Fitting a nanobody to an SCP2 domain

A protein surface that mixes oily and polar groups poses a double problem. A binder has to cover the nonpolar side chains closely enough to displace water, yet give each polar group it buries a partner in place of the water lost. The target here, an SCP2 domain-containing protein from Nitrososphaerota, presented such a surface, and the binder was a nanobody (VHH) of 115 residues.

Target sequence: MVNKSLSALRELVALASEKPLIKMRTARMVKTFQFKPSDSPPYYLQIVNGVLKVGEGEATNPVATIIATDEDLAGIIKGNVDPVQLFFAGRVKVQGSLFDAQELATILRDAAR

Starting nanobody: EVQLVESGGGLVQAGESLRLSCAASGSIFPLIFQGWYRQPPGKQREGVAAILGEDTIYYAESVKGRFAISKANAKNTVYLQMNSLRPEDTAVYYCKVNDDEGEYWGQGTQVTVSS

This is the structural model for those sequences.
């Protein structure tokens, strides 16, 4: 079965490529973010100098790994739920840089608007 | 290694107030997340209040309007002001902090609210 969150991420990336604010926000980033749904296959988001790319599987050197159910990840990516609230509640776990994960959350929220 | 020292718990009557403090020492990185969790008797640990970064604050619905979280950056200390306490607030309260390197928990302080 196709990951709802992966599909949502691919849609969000397509929309984000058309948003000048997102391009400005990410213009100096060279970062990879790993997503590990507890109930679906992993995938990652690579941000390099304003270009966002989605890959399947595991990345080699992610700055942060975000772990949650597929449904919770889809809600975060679509902008339907505050990821910090889910982190507070223990429904999202972050391995690696919490600073970078917060930056990602802001980018996802802004891209979904 | 980050060390957390919690204080301020105790036994109080319903309707009274308590103030918890959690001082962090030994961190060489800025604290990114500072929060309070509680474990009621026989139940799983649950979030109570948290500060992310400088001023993003979250509360559990059950404590909104009664509890207030604050911090003193110069002291690496987070506080929880607990007003209008109820018997269901009875729990062991834990401080949790994160820096960019890790997650650290306090030892817990008991809060007991009698009816």
């Amino acid at each position: 079965m196709v990951n709802k969150s992966l599909s949502a991420l691919r849609e969000l990336v397509a929309l984000a490529s058309e948003k000048p604010l997102i391009k400005m926000r990410t213009a100096r980033m060279v970062k990879t973010f790993q997503f590990k749904p507890s109930d679906s296959p992993p995938y990652y988001l690579q941000i390099v100098n304003g270009v966002l790319k989605v890959g399947e599987g595991e990345a080699t050197n992610p700055v942060a790994t975000i772990i949650a159910t597929d449904e919770d990840l889809a809600g975060i990516i679509k902008g339907n739920v505050d990821p910090v609230q889910l982190f507070f509640a223990g429904r999202v776990k972050v391995q690696g840089s919490l600073f970078d994960a917060q930056e990602l959350a802001t980018i996802l929220r802004d891209a979904a608007r | 290694e980050v060390q957390l020292v919690e204080s301020g718990g105790g036994l109080v009557q319903a309707g009274e107030s308590l103030r918890l403090s959690c001082a962090a020492s030994g961190s060489i990185f800025p604290l990114i997340f500072q929060g309070w969790y509680r474990q009621p008797p026989g139940k799983q640990r649950e979030g109570v209040a948290a500060i992310l970064g400088e001023d993003t604050i979250y509360y559990a619905e059950s404590v909104k309007g009664r509890f207030a979280i604050s911090k003193a950056n110069a002291k690496n200390t987070v506080y929880l002001q607990m007003n209008s306490l109820r018997p269901e607030d009875t729990a062991v309260y834990y401080c949790k902090v994160n820096d960019d390197e890790g997650e650290y928990w306090g030892q817990g302080t008991q809060v007991t609210v009698s009816s």

Residues are numbered sequentially along each chain, without an antibody numbering scheme. On the target, helices supplied the nonpolar V84, F87, F88, L98 and F99 and the polar Q85 and Q102, while loops supplied V63, D82, G96 and S97. However plausible they look, all the structures and binding effects described here were computed, and none was measured. Each mutant was made from the best design so far, called the working design, and compared with it. Swaps always refer to the nanobody.

Mutant 1. F33L+A50G+D100E changed a residue in each CDR. F33 in CDR1 had rested against target F87, A50 in CDR2 against target F88, and D100 in CDR3 had hydrogen-bonded to target S97. The combination was predicted to impair binding and was dropped. No reliable complex emerged, so the new contacts were unknown. Shrinking two side chains beside the target's aromatic rings may have left gaps, but the longer acid could equally have been responsible.

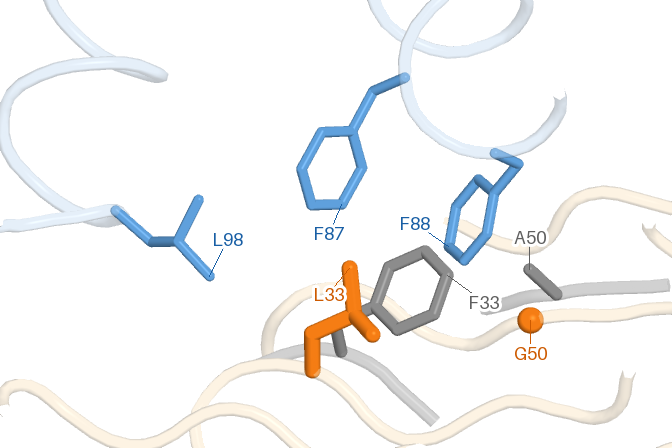
F33L and A50G are shown near target F87, F88 and L98, with old side chains in gray, new ones in orange and target residues in blue. Only one of the repeated predictions is pictured each time, with dashes for its possible hydrogen bonds; the text counts only contacts that most of the models share.

Mutant 2. Y58N+K96S altered CDR2 and the base of CDR3. Y58 had donated a hydrogen bond to target D82 and lain against target D82, V84, Q85 and F88, whereas K96 had only grazed target F87. Predicted affinity decreased, and the nanobody could not be placed with confidence. Asparagine can form hydrogen bonds but lacks the reach and broad face of tyrosine, a likely cost, though it was not separated from that of K96S.

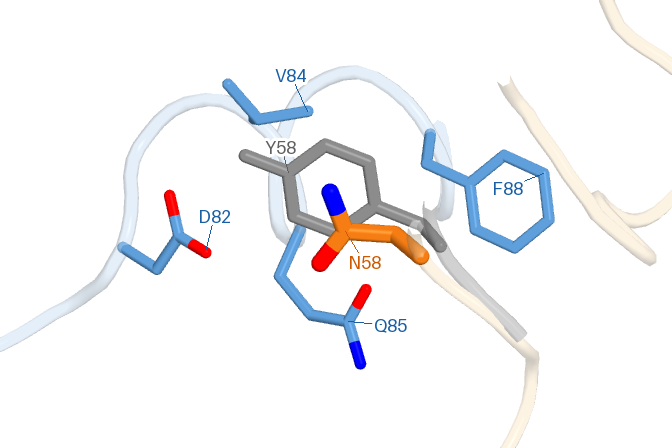
Y58N is shown with target D82, V84, Q85 and F88.

Mutant 3. N98F+D100Y put two aromatic rings into CDR3, where N98 had touched target L98 and D100 had bonded to target S97. This pair was predicted to be deleterious, and the binding geometry became uncertain. Rings might seem suited to the nearby nonpolar surface, but they may have been too bulky here, or the aspartate's polar contact may have been missed.

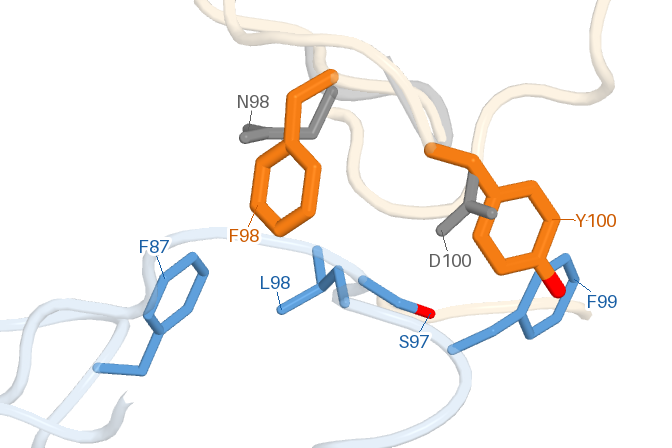
D100Y and N98F are overlaid on the earlier design's pose, beside target F87, S97, L98 and F99.

Mutant 4. Y58E, on its own, replaced the tyrosine that bonded to target D82 and covered target V84, Q85 and F88. The swap was predicted to be harmful, with no dependable model of the complex. Glutamate probably brought like charges together at target D82, and it offered no ring to lay over the nonpolar residues.

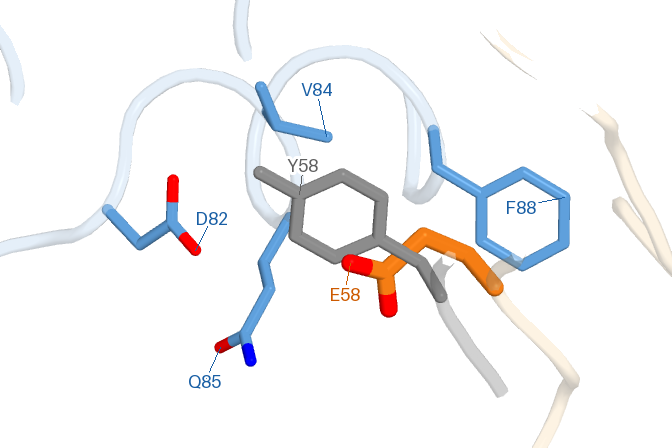
Y58E is shown among target D82, V84, Q85 and F88.

Mutant 5. Y58N+Y59H changed adjacent CDR2 tyrosines, the first spanning the target's D82 to F88 patch and the second just brushing target F88. Binding was predicted to suffer, and no settled pose was found. Y58N had now accompanied a loss with two different partners, which made it the likelier cause without isolating it.

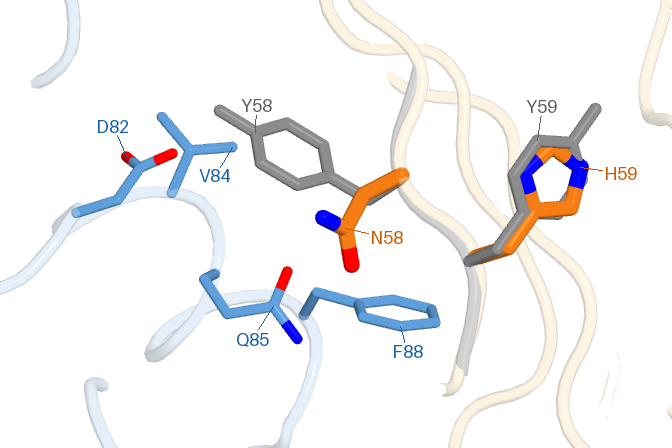
Y58N and Y59H are superimposed on the earlier design's pose, with target D82, V84, Q85 and F88.

Mutant 6. F33S exchanged the CDR1 ring that lay against target F87 for a small polar side chain. The prediction was a decrease in affinity, again without a trustworthy complex. Since nothing else changed, the result pointed to F33 itself. Serine presumably left the target ring poorly covered, as the smaller leucine may have done in mutant 1.

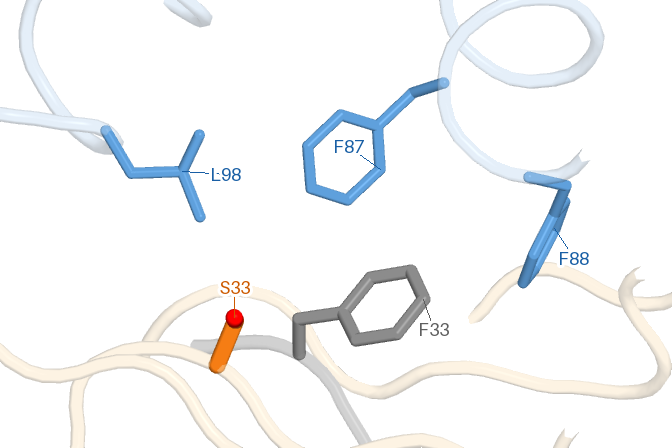
F33S is shown beside target F87, F88 and L98.

Mutant 7. I32H+N98V+D100I reworked the side of the interface where I32 in CDR1 had touched target L98 and F99, N98 had touched target L98, and D100 had bonded to target S97. Together the swaps were predicted to impair binding, and the pose was left unresolved. They put a polar ring at a nonpolar contact and a hydrocarbon at a hydrogen-bonding one, and either mismatch could have mattered.

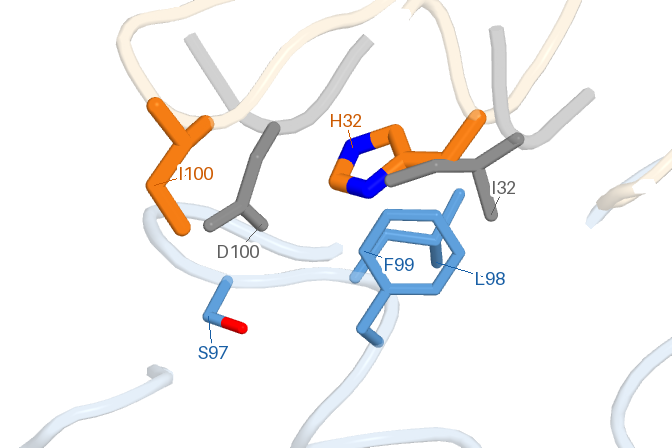
I32H and D100I are shown with target S97, L98 and F99.

Mutant 8. L52V+Y58R changed two CDR2 residues. L52 had contacted target V84 and Q102, and Y58 had bonded to target D82 while covering the adjoining helix. The pair was predicted to be neutral, so the working design stayed as it was. V52 still met target V84 but no longer reached Q102. R58 formed a salt bridge with target D82 and lay along V84, Q85 and F88. Arginine apparently could do both of tyrosine's jobs, being long enough to cover the patch and able to donate hydrogen bonds, although opposing effects of the two swaps may have cancelled.

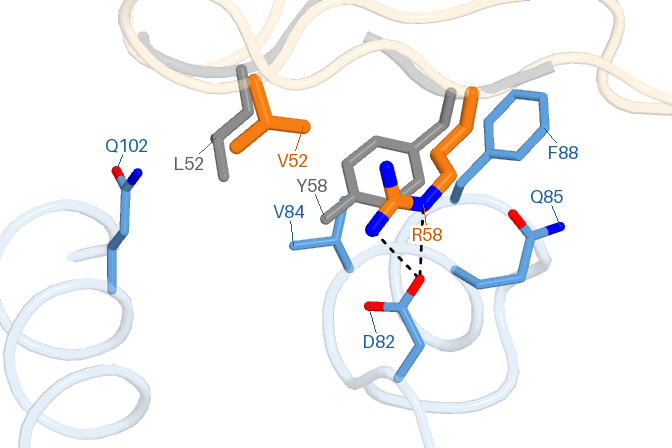
Y58R and L52V are shown with target D82, V84, Q85, F88 and Q102.

Mutant 9. N98D+D100G shifted an acidic group along CDR3, replacing the asparagine beside target L98 and the aspartate bonded to target S97. The change was predicted to be deleterious and gave no convincing bound structure. A carboxylate at position 98 evidently did not make up for the one removed, perhaps because it faced a leucine. Glycine may also have loosened the loop.

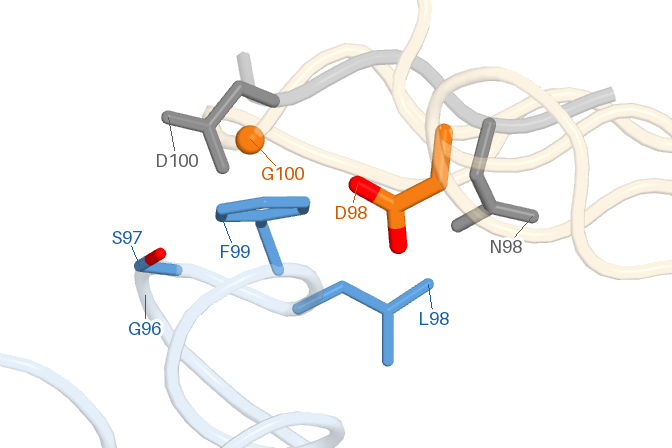
D100G and N98D are shown near target G96, S97, L98 and F99.

Mutant 10. Y58D put a short acid in place of the tyrosine that touched target D82, V84, Q85 and F88. Predicted affinity fell, and the nanobody's placement was doubtful. As with glutamate, charge repulsion and lost packing were the likely reasons, consistent with the tolerance of a long, positive arginine in mutant 8.

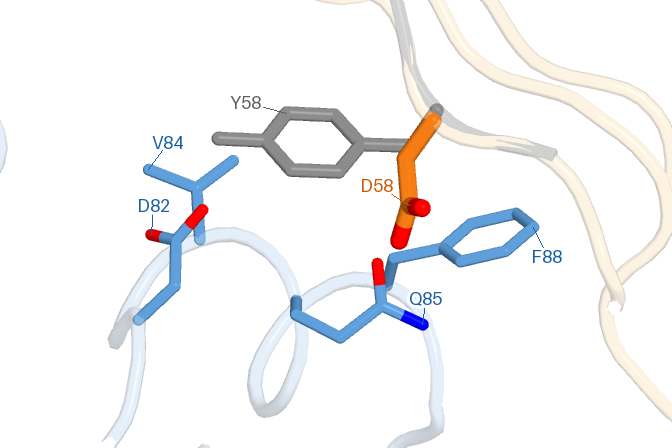
Y58D is laid onto the earlier design's pose, next to target D82, V84, Q85 and F88.

Mutant 11. L52F enlarged the CDR2 side chain that sat against target V84 and Q102. It was predicted to improve binding greatly, and this mutant became the working design. F52 kept the same partners, and the nanobody's F33 now also reached target F88. The broad ring probably filled the space more completely and helped seat its neighbors. Since valine had been tolerated here in mutant 8, leucine had perhaps been contributing little.

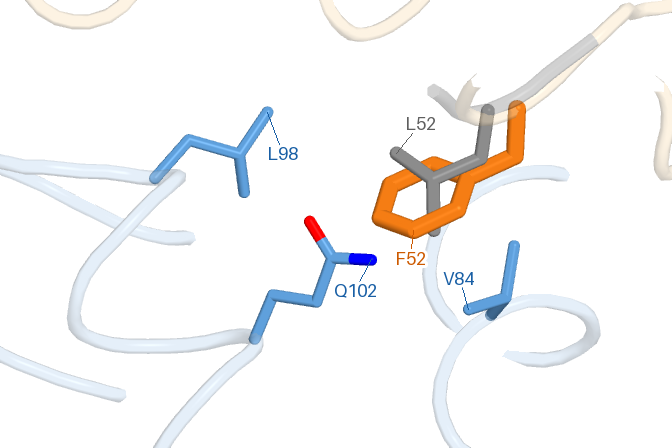
L52F is shown with target V84, L98 and Q102.

Mutant 12. Y58W+N98L+D100K touched both flanks of the interface. Y58 had covered the patch around target D82, and N98 had met target L98. D100, in this working design, had bonded to target S97 and to the backbone of target L98 and F99. The swaps were predicted to be very harmful, and no credible pose remained. Lysine cannot accept hydrogen bonds as aspartate does, and tryptophan lacks tyrosine's hydroxyl, but the loss could not be divided among the three swaps.

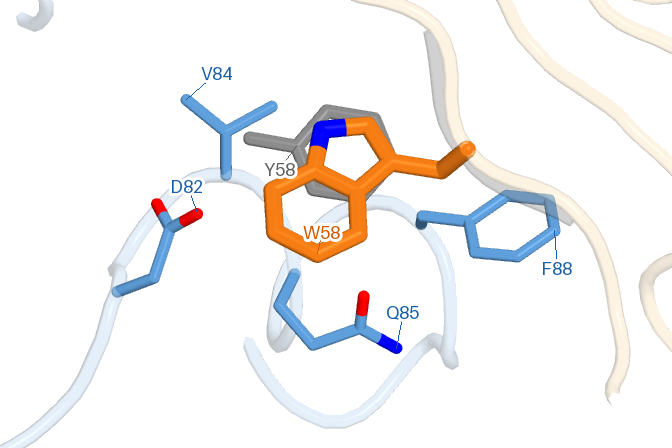
Y58W is placed on the earlier design's pose, with target D82, V84, Q85 and F88.

Mutant 13. T56R+Y59A altered two peripheral CDR2 residues. T56 had made no lasting contact with the target, and Y59 had only skimmed target F88. Predicted affinity increased, and both swaps were carried forward. R56 formed a salt bridge with target D82, while A59 remained marginal to target F88. The added charge pairing was the most evident explanation, especially as it came without giving up Y58, but T56R was never tested alone.

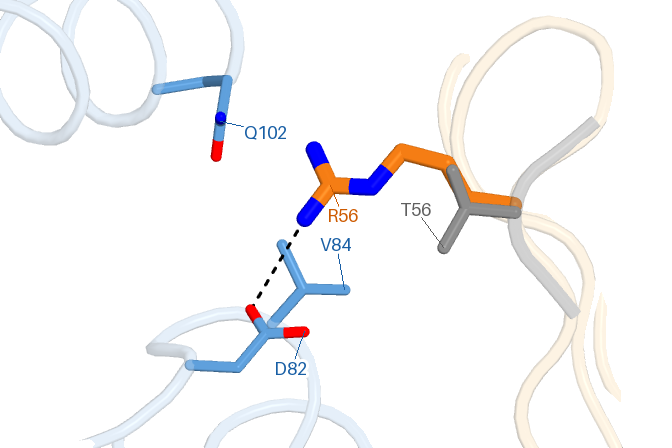
T56R is shown near target D82, V84 and Q102.

Mutant 14. F29E+E101R changed a CDR1 residue and a CDR3 residue, neither of which had been in steady contact with the target. The pair was predicted to be harmless but no help, and it was not adopted. Neither new side chain engaged the target, and a contact between the nanobody's F52 and target L98 disappeared. Charges that face water often matter little, which may have been the case here.

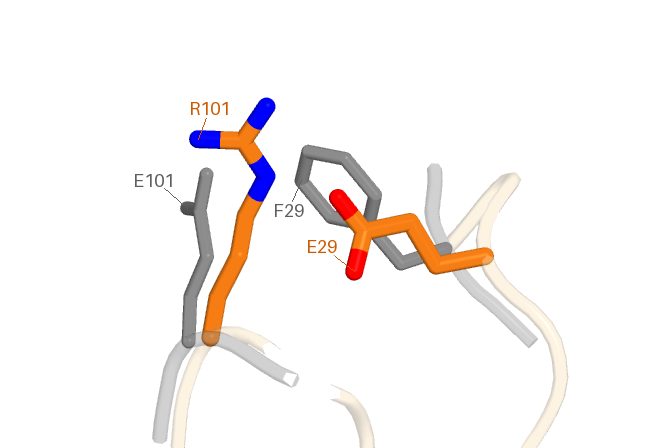
F29E and E101R are shown, with no target residue close enough to be drawn.

Mutant 15. F29E+I57L+E101R repeated those swaps and added one in CDR2, at I57, which had likewise stayed clear of the target. This set was predicted to be beneficial and became the working design. R101 now lay against the target loop at G96 and S97, while E29 and L57 made no steady contact. I57L was the only difference from mutant 14, so it appeared to tip the balance, at least alongside the other two. Its own contacts did not explain how, although a subtle shift in pose may have brought R101 within reach.

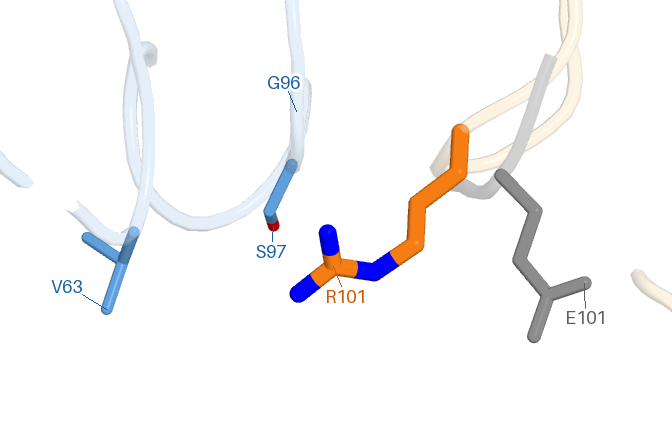
E101R is shown beside target V63, G96 and S97.

Mutant 16. L31F+A59Y enlarged L31 in CDR1, which had no regular target partner, and restored tyrosine in place of A59, at the fringe of target F88. The result was predicted to impair binding, so it was set aside. F31 found no partner, and Y59 hardly touched target F88. Elsewhere, the nanobody's framework Y37 stopped packing against target F88, and its D100 lost the bond to the backbone of target F99. The added bulk may have disturbed the fit indirectly.

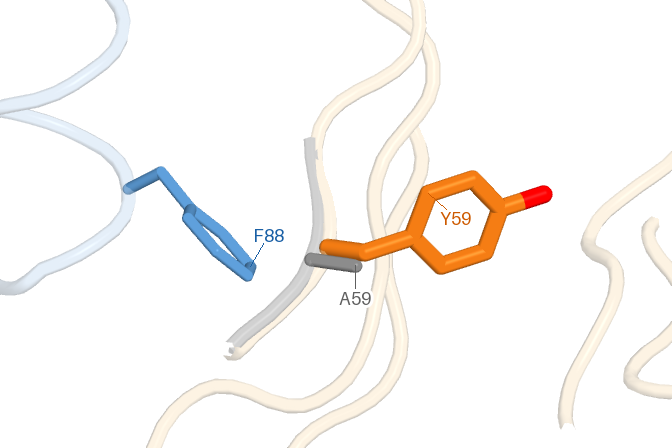
A59Y is shown next to target F88.

Mutant 17. Q34L+A59Y again replaced the alanine at the edge of target F88, this time along with Q34, a CDR1 residue without a stable target contact. Predicted affinity was essentially unchanged, and the working design was retained. L34 stayed away from the target, and Y59 remained peripheral. Position 59 thus seemed tolerant, which cast suspicion on L31F in mutant 16 and favored T56R as the source of the gain in mutant 13, though neither was proved.

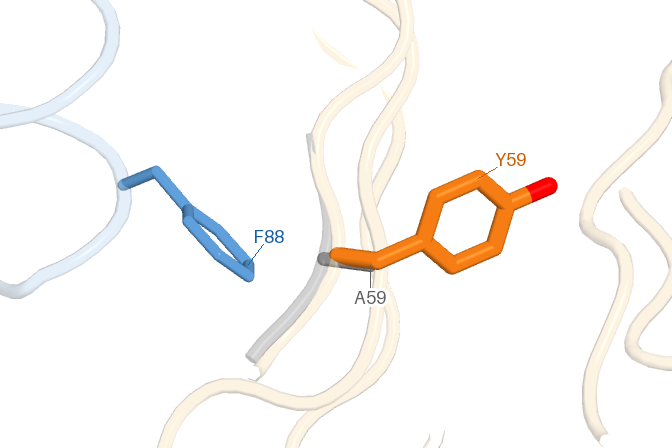
A59Y is drawn with target F88.

Mutant 18. D100E lengthened the CDR3 acid by a methylene group. D100 had hydrogen-bonded to target S97 and to the backbone of target L98 and F99, and its own main chain had bonded to that of target L98. The swap was predicted to be harmful and was not kept. E100 made only glancing contact with target G96, S97 and L98, and the hydrogen bonds were gone. With the charge unchanged, geometry was the likely reason: the short aspartate seemed to hold its carboxylate just where the target's donors could meet it. This also fitted the predicted losses in every earlier mutant that replaced D100.

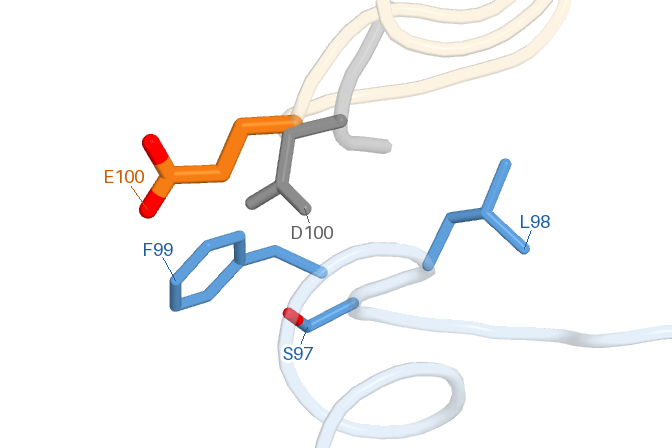
D100E is shown with target S97, L98 and F99.

The best design overall was mutant 15, which carried F29E+L52F+T56R+I57L+Y59A+E101R relative to the start. It was predicted to bind far better than the starting nanobody, and its interface was modelled with confidence.

Final nanobody: EVQLVESGGGLVQAGESLRLSCAASGSIEPLIFQGWYRQPPGKQREGVAAIFGEDRLYAAESVKGRFAISKANAKNTVYLQMNSLRPEDTAVYYCKVNDDRGEYWGQGTQVTVSS

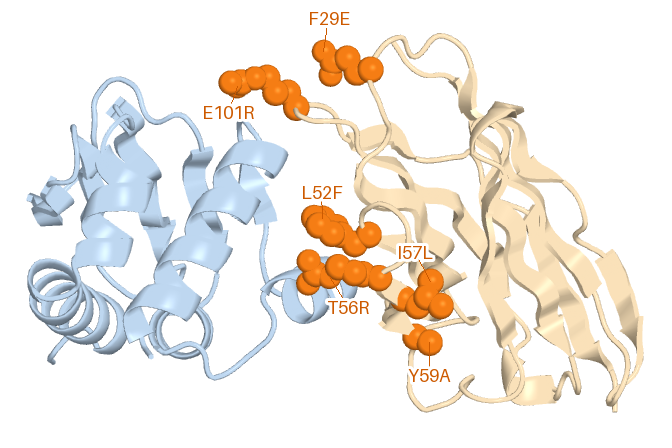
The whole final complex is shown with the target in pale blue, the nanobody in pale orange and the side chains that differ from the start as orange spheres.

For this target, the predictions favored an aromatic core with well-placed polar groups on either side. The nanobody's F33 covered target F87 and F88, and phenylalanine at position 52, against target V84 and Q102, gave the largest predicted gain. The nanobody's A50 and Y37 also enclosed target F88, with Y37 bonding to its backbone, while I32 and N98 met target L98, though these positions were never varied alone. Target D82 was best served by long hydrogen-bond donors, with tyrosine at nanobody position 58 (arginine was a possible substitute) and arginine at 56. Target S97 and the backbone after it called for aspartate at nanobody position 100, with R101 lying alongside in the design that also carried L57. The predictions argued against acidic or short side chains at 58, a small polar residue at 33, and any of the replacements tried for D100, even glutamate.